Designing a minibinder against a RatA family toxin

The target is a type II toxin-antitoxin system RatA family toxin from Oceanospirillales.

Target sequence: MKIERRAHVPYSPEQMYALVHDIRSYPEFLPEISDVRILDESADAIAAELEVHKGPVRETFATRNQLRPPGWMSMELVRGPFRHLHGEWHFVAGETGSEVCFQLDFEVKGFGLRMILEPVVGKMADRLVDRFAQRARQIYG

Starting binder sequence: DEEEEEEEEFSEEEREFIRELRRYLKDAEDVDEFEEFLDELDSEEEFTEEDKKIFRRVLKYLKKLLKKKKKKQ

Structure prediction before any mutation:
Amino acid sequence: MKIERRAHVPYSPEQMYALVHDIRSYPEFLPEISDVRILDESADAIAAELEVHKGPVRETFATRNQLRPPGWMSMELVRGPFRHLHGEWHFVAGETGSEVCFQLDFEVKGFGLRMILEPVVGKMADRLVDRFAQRARQIYG
Amino acid sequence: DEEEEEEEEFSEEEREFIRELRRYLKDAEDVDEFEEFLDELDSEEEFTEEDKKIFRRVLKYLKKLLKKKKKKQ
Repeated sequence: MKIERRAHVPYSPEQMYALVHDIRSYPEFLPEISDVRILDESADAIAAELEVHKGPVRETFATRNQLRPPGWMSMELVRGPFRHLHGEWHFVAGETGSEVCFQLDFEVKGFGLRMILEPVVGKMADRLVDRFAQRARQIYG
Repeated sequence: DEEEEEEEEFSEEEREFIRELRRYLKDAEDVDEFEEFLDELDSEEEFTEEDKKIFRRVLKYLKKLLKKKKKKQ
């Protein structure tokens, strides 16, 4: 499944990058993320384990993100119920604010889990840019 | 019993789907929450027609089981 979403926001690439990089805060404003644990963190990478909880669905996966602030961040699968998962964030400066783009390409392991998790993950990903734009308004005004 | 016999009539893909949904039912906080989740899955429009047929058949079976479980309570 492939998803791409973009939005213009009145915030700099640095401001939007900082929100996306702050994985520890995700449970505060992403309703389907119930827990986060940082596994490793350095200047050029961050790895985290995330718990997704939507109704009866509870699943855990881990990613390793490559960091090129302020304009780019990737997400690579470390473990979880996916055959593959790759995500990318782009933050591009405009004359006012920035353009935020999120791309996700994933495949769930097995037919049974795919039928359950694909809609859950897909809907989360579709809303993600808007969730971060809303968070930016809360944090930066 | 009747539940096990009905599962044996399903394809391997349908059995996989049933097993995963039953796993979530075991962990669900209540039966109504699980039933609402099944209704949400049933409204999913992005699957193929073949996948939708599997969806409908499996969800019908599970909703039947949920009715039996509610009556025993």

All structures and binding effects described here come from computer prediction, not from laboratory measurement.

What do E16→Q and L21→F do to the starting binder? Its E16 hydrogen-bonds to the backbone of target F111, and its L21 rests against target I116. The pair is computed to be unfavorable, so the start remains the working design. Q16 only grazes target F111 and G112, and F21 only grazes I116. The lost hydrogen bond or a poorly fitting ring could be responsible.

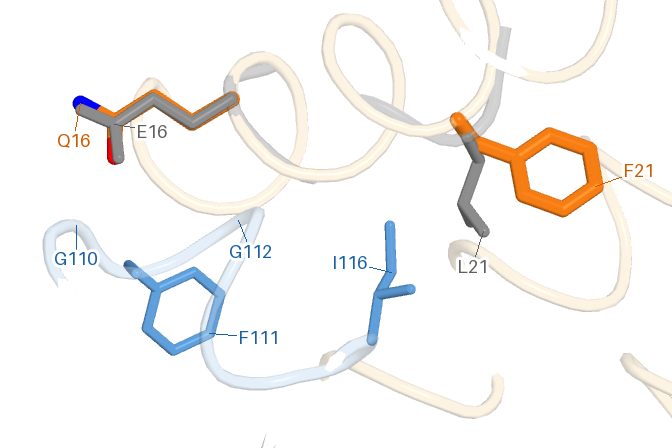
E16→Q and L21→F near target F111, G112 and I116, with old side chains gray, new ones orange and target residues blue. In every panel, a dashed line is a polar contact in that particular model; the description keeps to bonds found in a majority of the models.

How does the binder respond to E33→S with F47→L? Binder E33 lies against target G55, while binder F47 covers target M115 and P119. Predicted affinity is far lower, and the pair is dropped. The model cannot place this design confidently, so there are no new contacts to read. Both side chains shrink, which may weaken two separate parts of the interface.

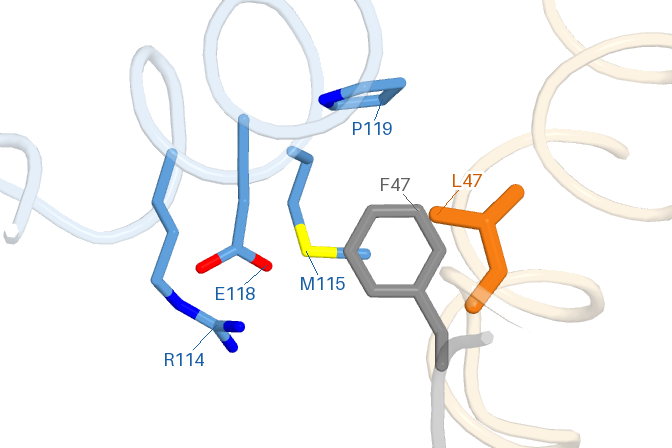
F47→L beside target M115 and P119, with the variant overlaid on the earlier pose.

What follows from E13→K and E16→S, both in the binder's second helix? E13 touches target F111, and E16 bonds to that residue's backbone. This design is predicted to bind more tightly and becomes the working design. K13 still touches F111, while S16 hydrogen-bonds to the backbone of target G112. A short polar side chain may suit this exposed backbone, though the two substitutions cannot be credited separately.

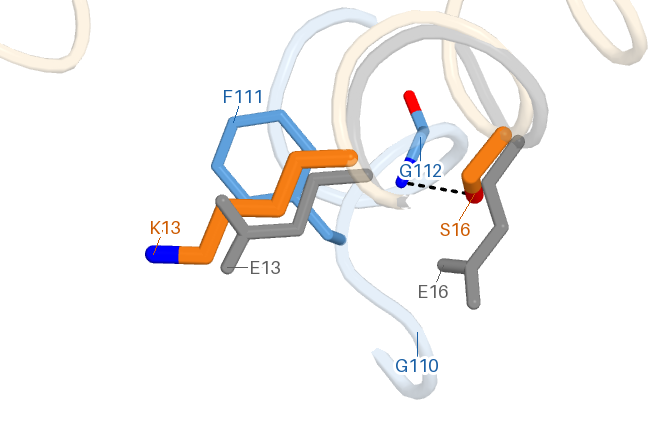
E13→K and E16→S beside target G110, F111 and G112.

What is the effect of F37→L with I54→R? Binder F37 reaches target P56, V57, I116 and V120, and binder I54 meets target F111. The result is far inferior by the score and is set aside. No reliable binding position emerges. Leucine may be too small to span that hydrophobic patch, and arginine brings a charge to a nonpolar contact.

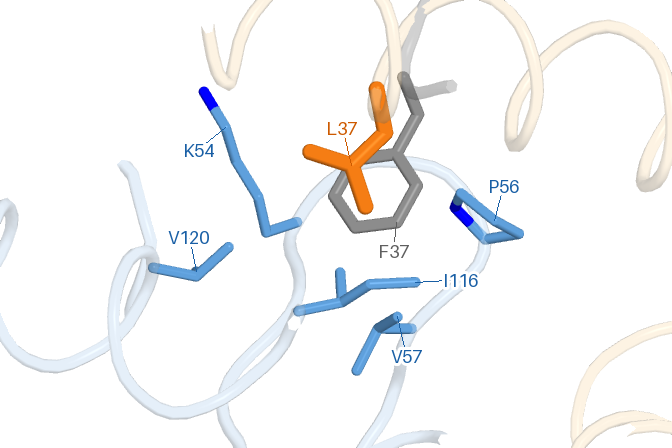
F37→L among target P56, V57, I116 and V120.

How does a design with E20→D and E33→A fare? Binder E20 lies along target G112 and L113, and binder E33 touches target G55. Its predicted affinity is lower, and the working design stands. D20 keeps both contacts and adds a hydrogen bond to the L113 backbone, whereas A33 has no consistent target contact. Shortening position 33 therefore seems the likelier cost.

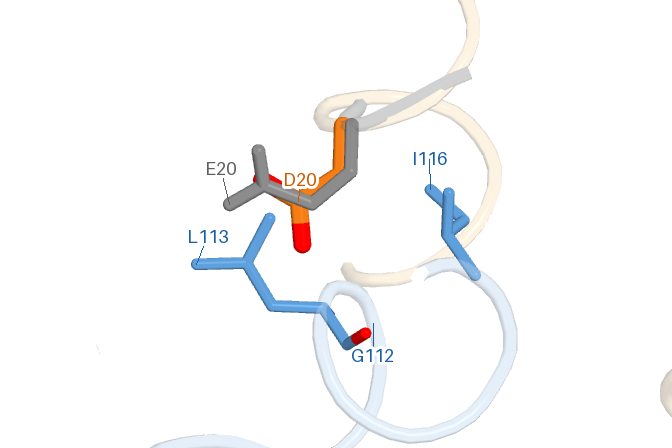
E20→D beside target G112, L113 and I116.

What happens when F17→Y accompanies F37→A? Binder F17 sits against target G112, M115 and I116, and binder F37 bridges target P56, V57, I116 and V120. The combination is computed to be strongly unfavorable and is discarded. Its placement on the target is uncertain. Alanine removes a broad hydrophobic surface, and tyrosine may bury a hydroxyl without a partner.

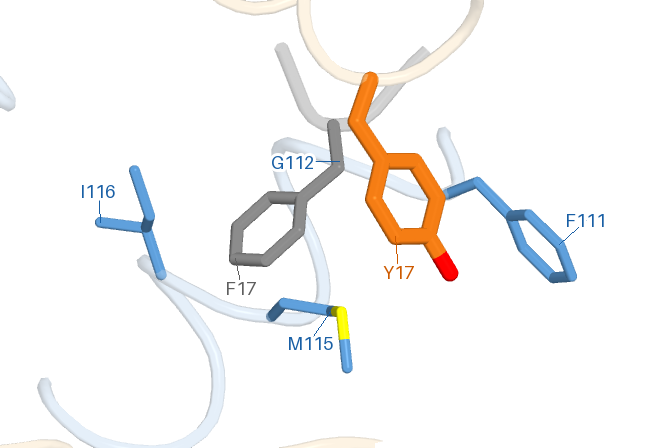
F17→Y beside target G112, M115 and I116.

Do S16→D and L41→M make a difference? Binder S16 bonds to the backbone of target G112, and binder L41 contacts target I116 and P119. Predicted affinity is about the same, so neither is adopted. D16 hydrogen-bonds to the backbones of both target F111 and G112, while M41 keeps only I116. A gain may offset a loss, or both substitutions may simply be tolerated.

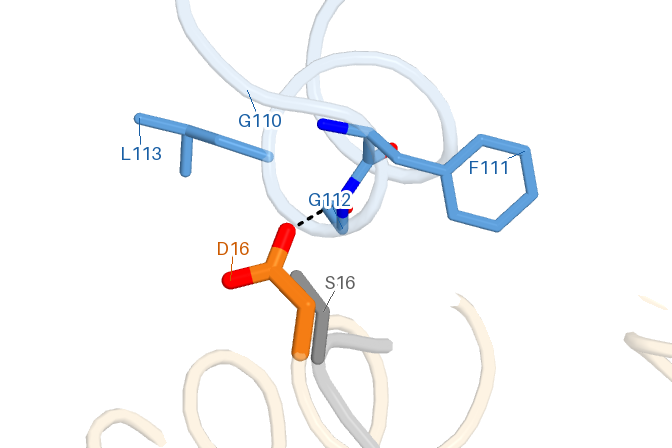
S16→D beside target F111, G112 and L113.

What comes of K13→F and F47→Y? Binder K13 leans on target F111, and binder F47 on target M115 and P119. The design is predicted to bind more weakly and is not kept. F13 still meets F111. Y47 touches M115 and hydrogen-bonds to its backbone, but leaves P119. The hydroxyl may draw the ring into a less useful position, although F13 could also contribute.

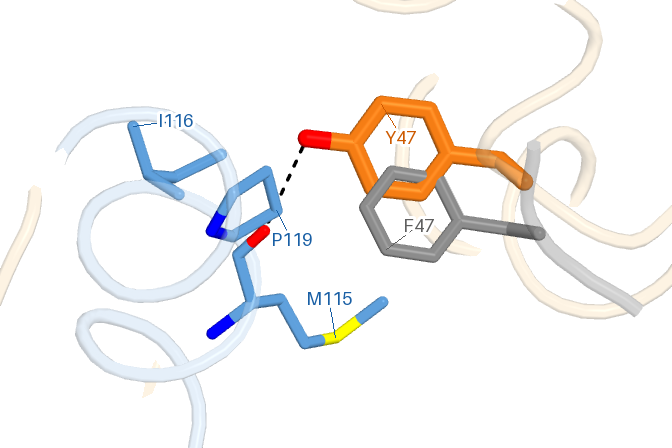
F47→Y near target M115 and P119, with the previous binder overlaid on the new pose.

How do E44→L and I54→L affect the interface? Binder E44 touches target P119 and forms a salt bridge with target K123, while binder I54 contacts target F111. Predicted affinity is much lower, leaving the working design unchanged. L44 meets target P119 and G122 but cannot make the salt bridge. L54 leaves F111 and just brushes target M115. Binder F37 also trades target P56 and V57 for K54, suggesting that the local losses shift the whole fit.

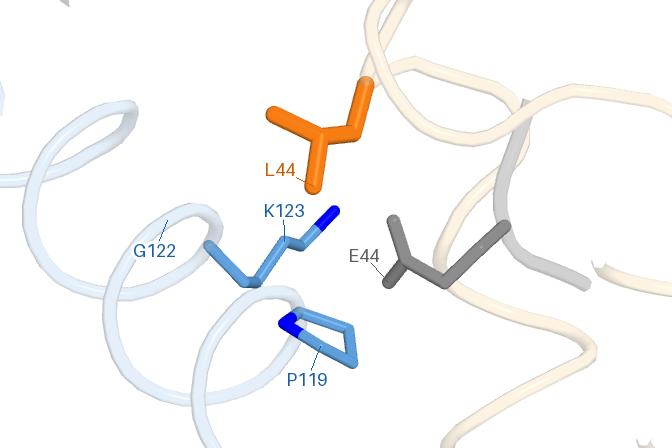
E44→L near target P119, G122 and K123, with the previous binder overlaid on the new pose.

What does the model make of E20→V and Y24→G? Binder E20 contacts target G112 and L113. Binder Y24 touches target P56, V57, L113 and I116 and hydrogen-bonds to target E59. The pair is computed to be highly unfavorable and is rejected. No dependable complex is predicted. Glycine removes an entire interface side chain, and both new residues favor helices less, so packing and helix stability may suffer together.

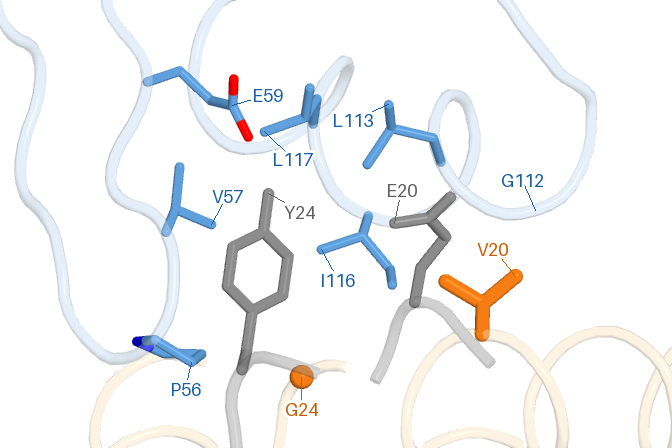
E20→V and Y24→G near target P56, V57, E59, L113 and I116.

Where do K13→I and A28→K lead? Binder K13 touches target F111, and A28, in a binder loop, has only glancing contact with target P56. This design is predicted to bind far more weakly and goes no further. The model finds no convincing arrangement for it, and the modest original contacts do not explain so large a drop.

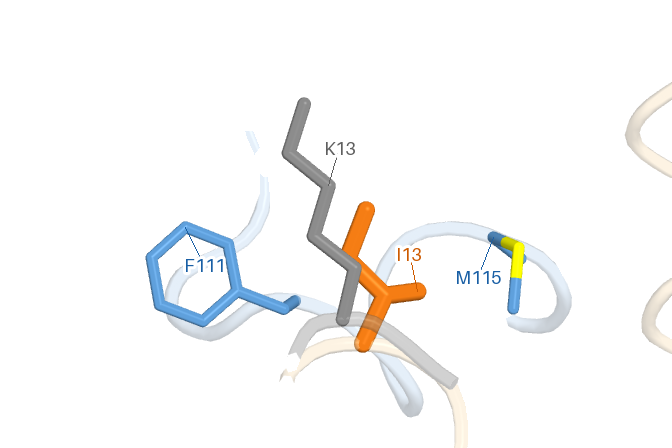
K13→I beside target F111 and M115.

What about K13→Y together with F47→R? The binder's lysine contacts target F111, and its phenylalanine contacts target M115 and P119. The design is roughly level by the score and is not taken up. Y13 retains F111, R47 only skims M115 and P119, and binder F55 loses touch with M115. Tyrosine may compensate for these losses, but a ring at position 47 is evidently not required in every combination.

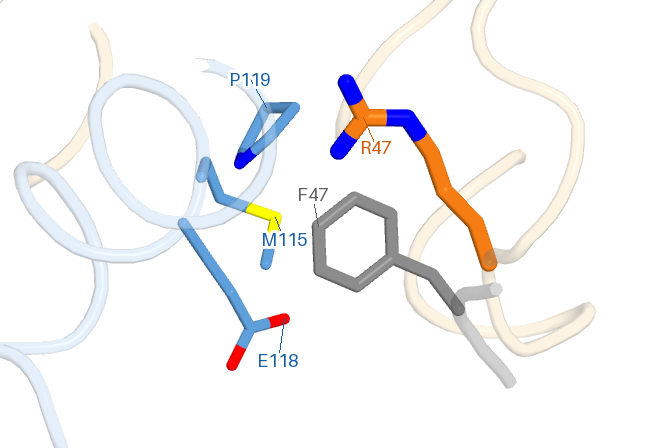
F47→R near target M115, E118 and P119.

What results from L21→K with F47→L? Binder L21 rests on target I116, and binder F47 on target M115 and P119. Predicted affinity is far lower, so the working design stays. The binding position is again unreliable. Lysine would put a charge against hydrophobic I116. F47→L is also suspect, having now appeared in two designs with large predicted losses, though never alone.

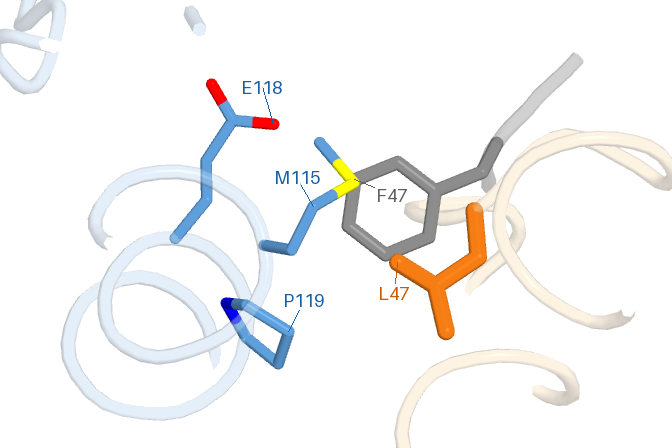
F47→L near target M115 and P119, with the variant overlaid on the earlier pose.

How do F17→L and D51→K play out? Binder F17 contacts target G112, M115 and I116. Binder D51 touches target F111 and M115 and forms a salt bridge with target R114. The pair is computed to be favorable, and both substitutions enter the working design. L17 keeps the same partners, while K51 retains only M115. Target P56 now meets binder L25 and D30 instead of Y24 and F34. The smaller leucine may let the helix settle differently, but neither substitution is isolated, and the gain comes despite a lost salt bridge.

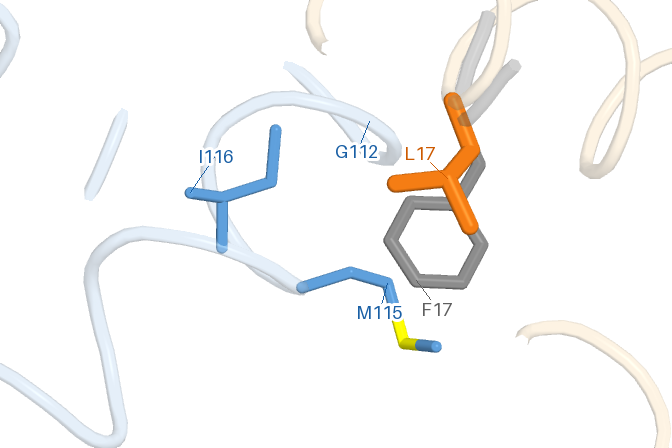
F17→L beside target G112, M115 and I116.

What happens if E20→D is paired with F55→A? Binder E20 runs along target G112 and L113, and binder F55 rests on target M115. The design is much inferior by the score and is dropped. D20 again adds a bond to the L113 backbone, but A55 scarcely reaches M115, and binder F37 loses target P119. Removing the large ring is the likelier cause, perhaps because it also supports the binder's own core.

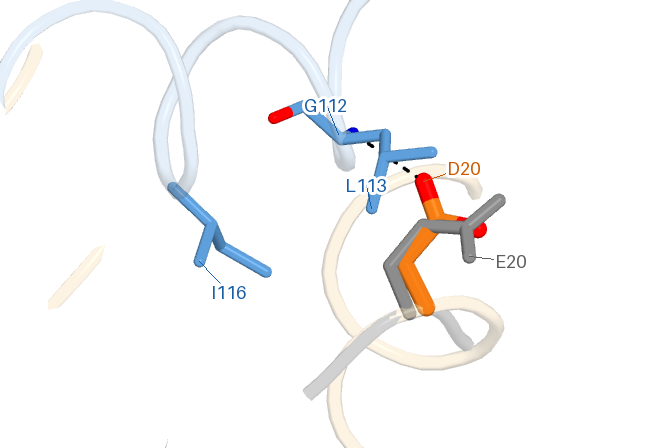
E20→D against target G112, L113 and I116.

What do the binder loop substitutions D30→Y and E46→D bring? D30 touches target P56, while E46 forms a salt bridge with target K123 and sits near the like-charged target D126. Predicted binding is much weaker, and neither is retained. Neither new residue holds a lasting target contact, and binder F37 loses target P119. Aspartate may be too short to reach K123, and tyrosine may fit the loop poorly.

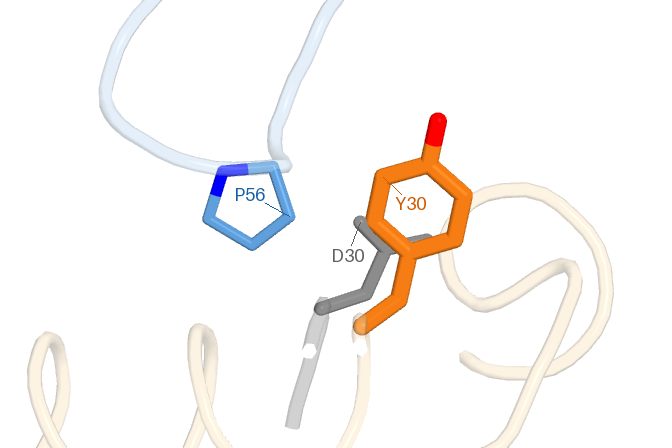
D30→Y near target P56.

How does the binder take Y24→I and F34→M? Its Y24 contacts target V57, L113 and I116 and bonds to target E59, while its F34 touches V57 and I116. Predicted affinity is essentially unchanged, and the working design is kept. I24 meets target P56 and I116, M34 meets P56, and binder F37 regains P56 and V57. Rearranged hydrophobic packing appears able to make up for the lost rings and hydrogen bond.

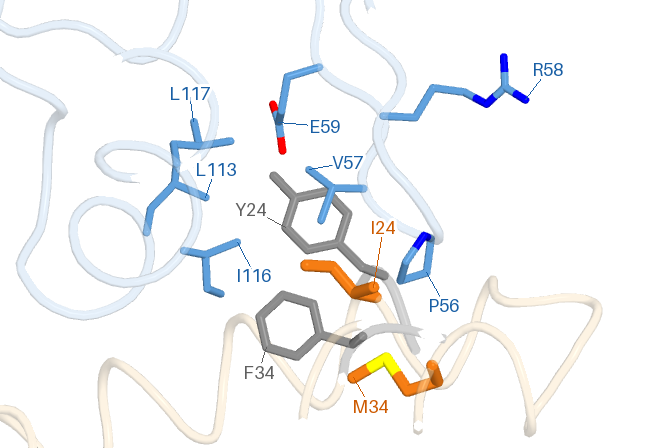
Y24→I and F34→M near target P56, V57, E59 and I116.

What is the outcome of E36→A and L62→M, in the binder's third and fourth helices? Neither original residue has a persistent target contact. This design is superior by the score and becomes the working design. The new residues make no steady contact either, but binder Y24 and F34 return to target P56, replacing L25 and D30, and binder E33 returns to target G55. The contacts do not explain the gain, which may arise indirectly through helix stability or internal packing.

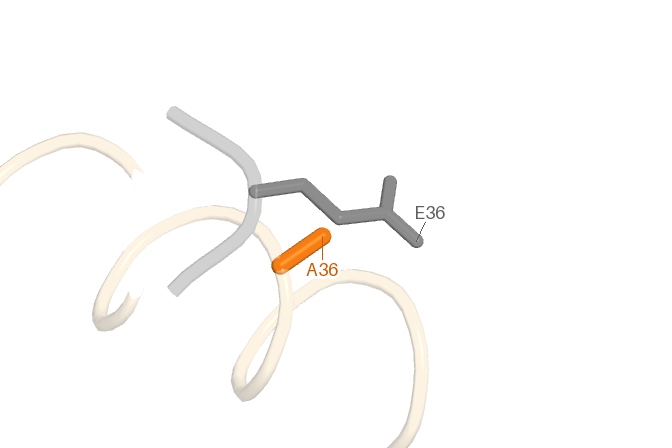
E36→A, with no target residue close enough to be shown.

What changes with E5→A and E20→D? E5, in the binder's first helix, has no regular target partner, and binder E20 touches target G112 and L113. The pair is computed to be about neutral and is not carried forward. A5 makes no steady contact, and D20 once more bonds to the L113 backbone. That bond brings no evident benefit, and the result suggests that the earlier losses with E20→D owe more to its companion substitutions.

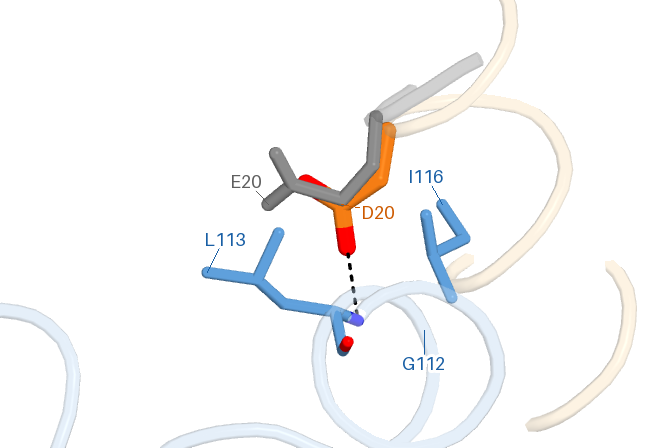
E20→D next to target G112, L113 and I116.

The best design overall carries E13→K, E16→S, F17→L, E36→A, D51→K and L62→M. It is predicted to bind far more tightly than the start, with a confidently modelled interface.

Final binder sequence: DEEEEEEEEFSEKERSLIRELRRYLKDAEDVDEFEAFLDELDSEEEFTEEKKKIFRRVLKYMKKLLKKKKKKQ

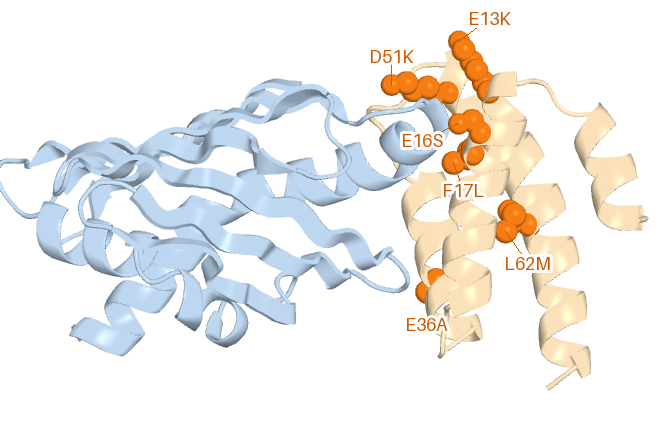
The whole final complex, with the target pale blue, the binder pale orange and the side chains that differ from the start as orange spheres.

The predictions favor a binder that covers the target's helical residues F111, M115, I116, P119 and V120, along with nearby P56 and V57, with hydrophobic side chains. On the binder, that means leucine at 17 and 21, phenylalanine at 37 and preferably 47, and isoleucine at 54. Positions 24, 34 and 41 suit sizable hydrophobic residues but allow some variation. Binder F55 seems worth keeping, although it is not among the final contacts.

Around this patch, the predictions favor serine or aspartate at binder position 16 to bond with the backbone at target G112, and glutamate or aspartate at 20. Binder K13 covers target F111, and binder E33 reaches target G55. In the final model, binder R23, E40 and E44 pair with target E59, K54 and K123, respectively.

Since every substitution comes with a partner, the cautions are inferences. The predictions argue against shrinking binder F37 or F55, placing glycine at 24 or leucine at 47, putting a charge at 21 or 54, and removing the acid at 44. An extra hydrogen bond alone is no reason to expect tighter binding.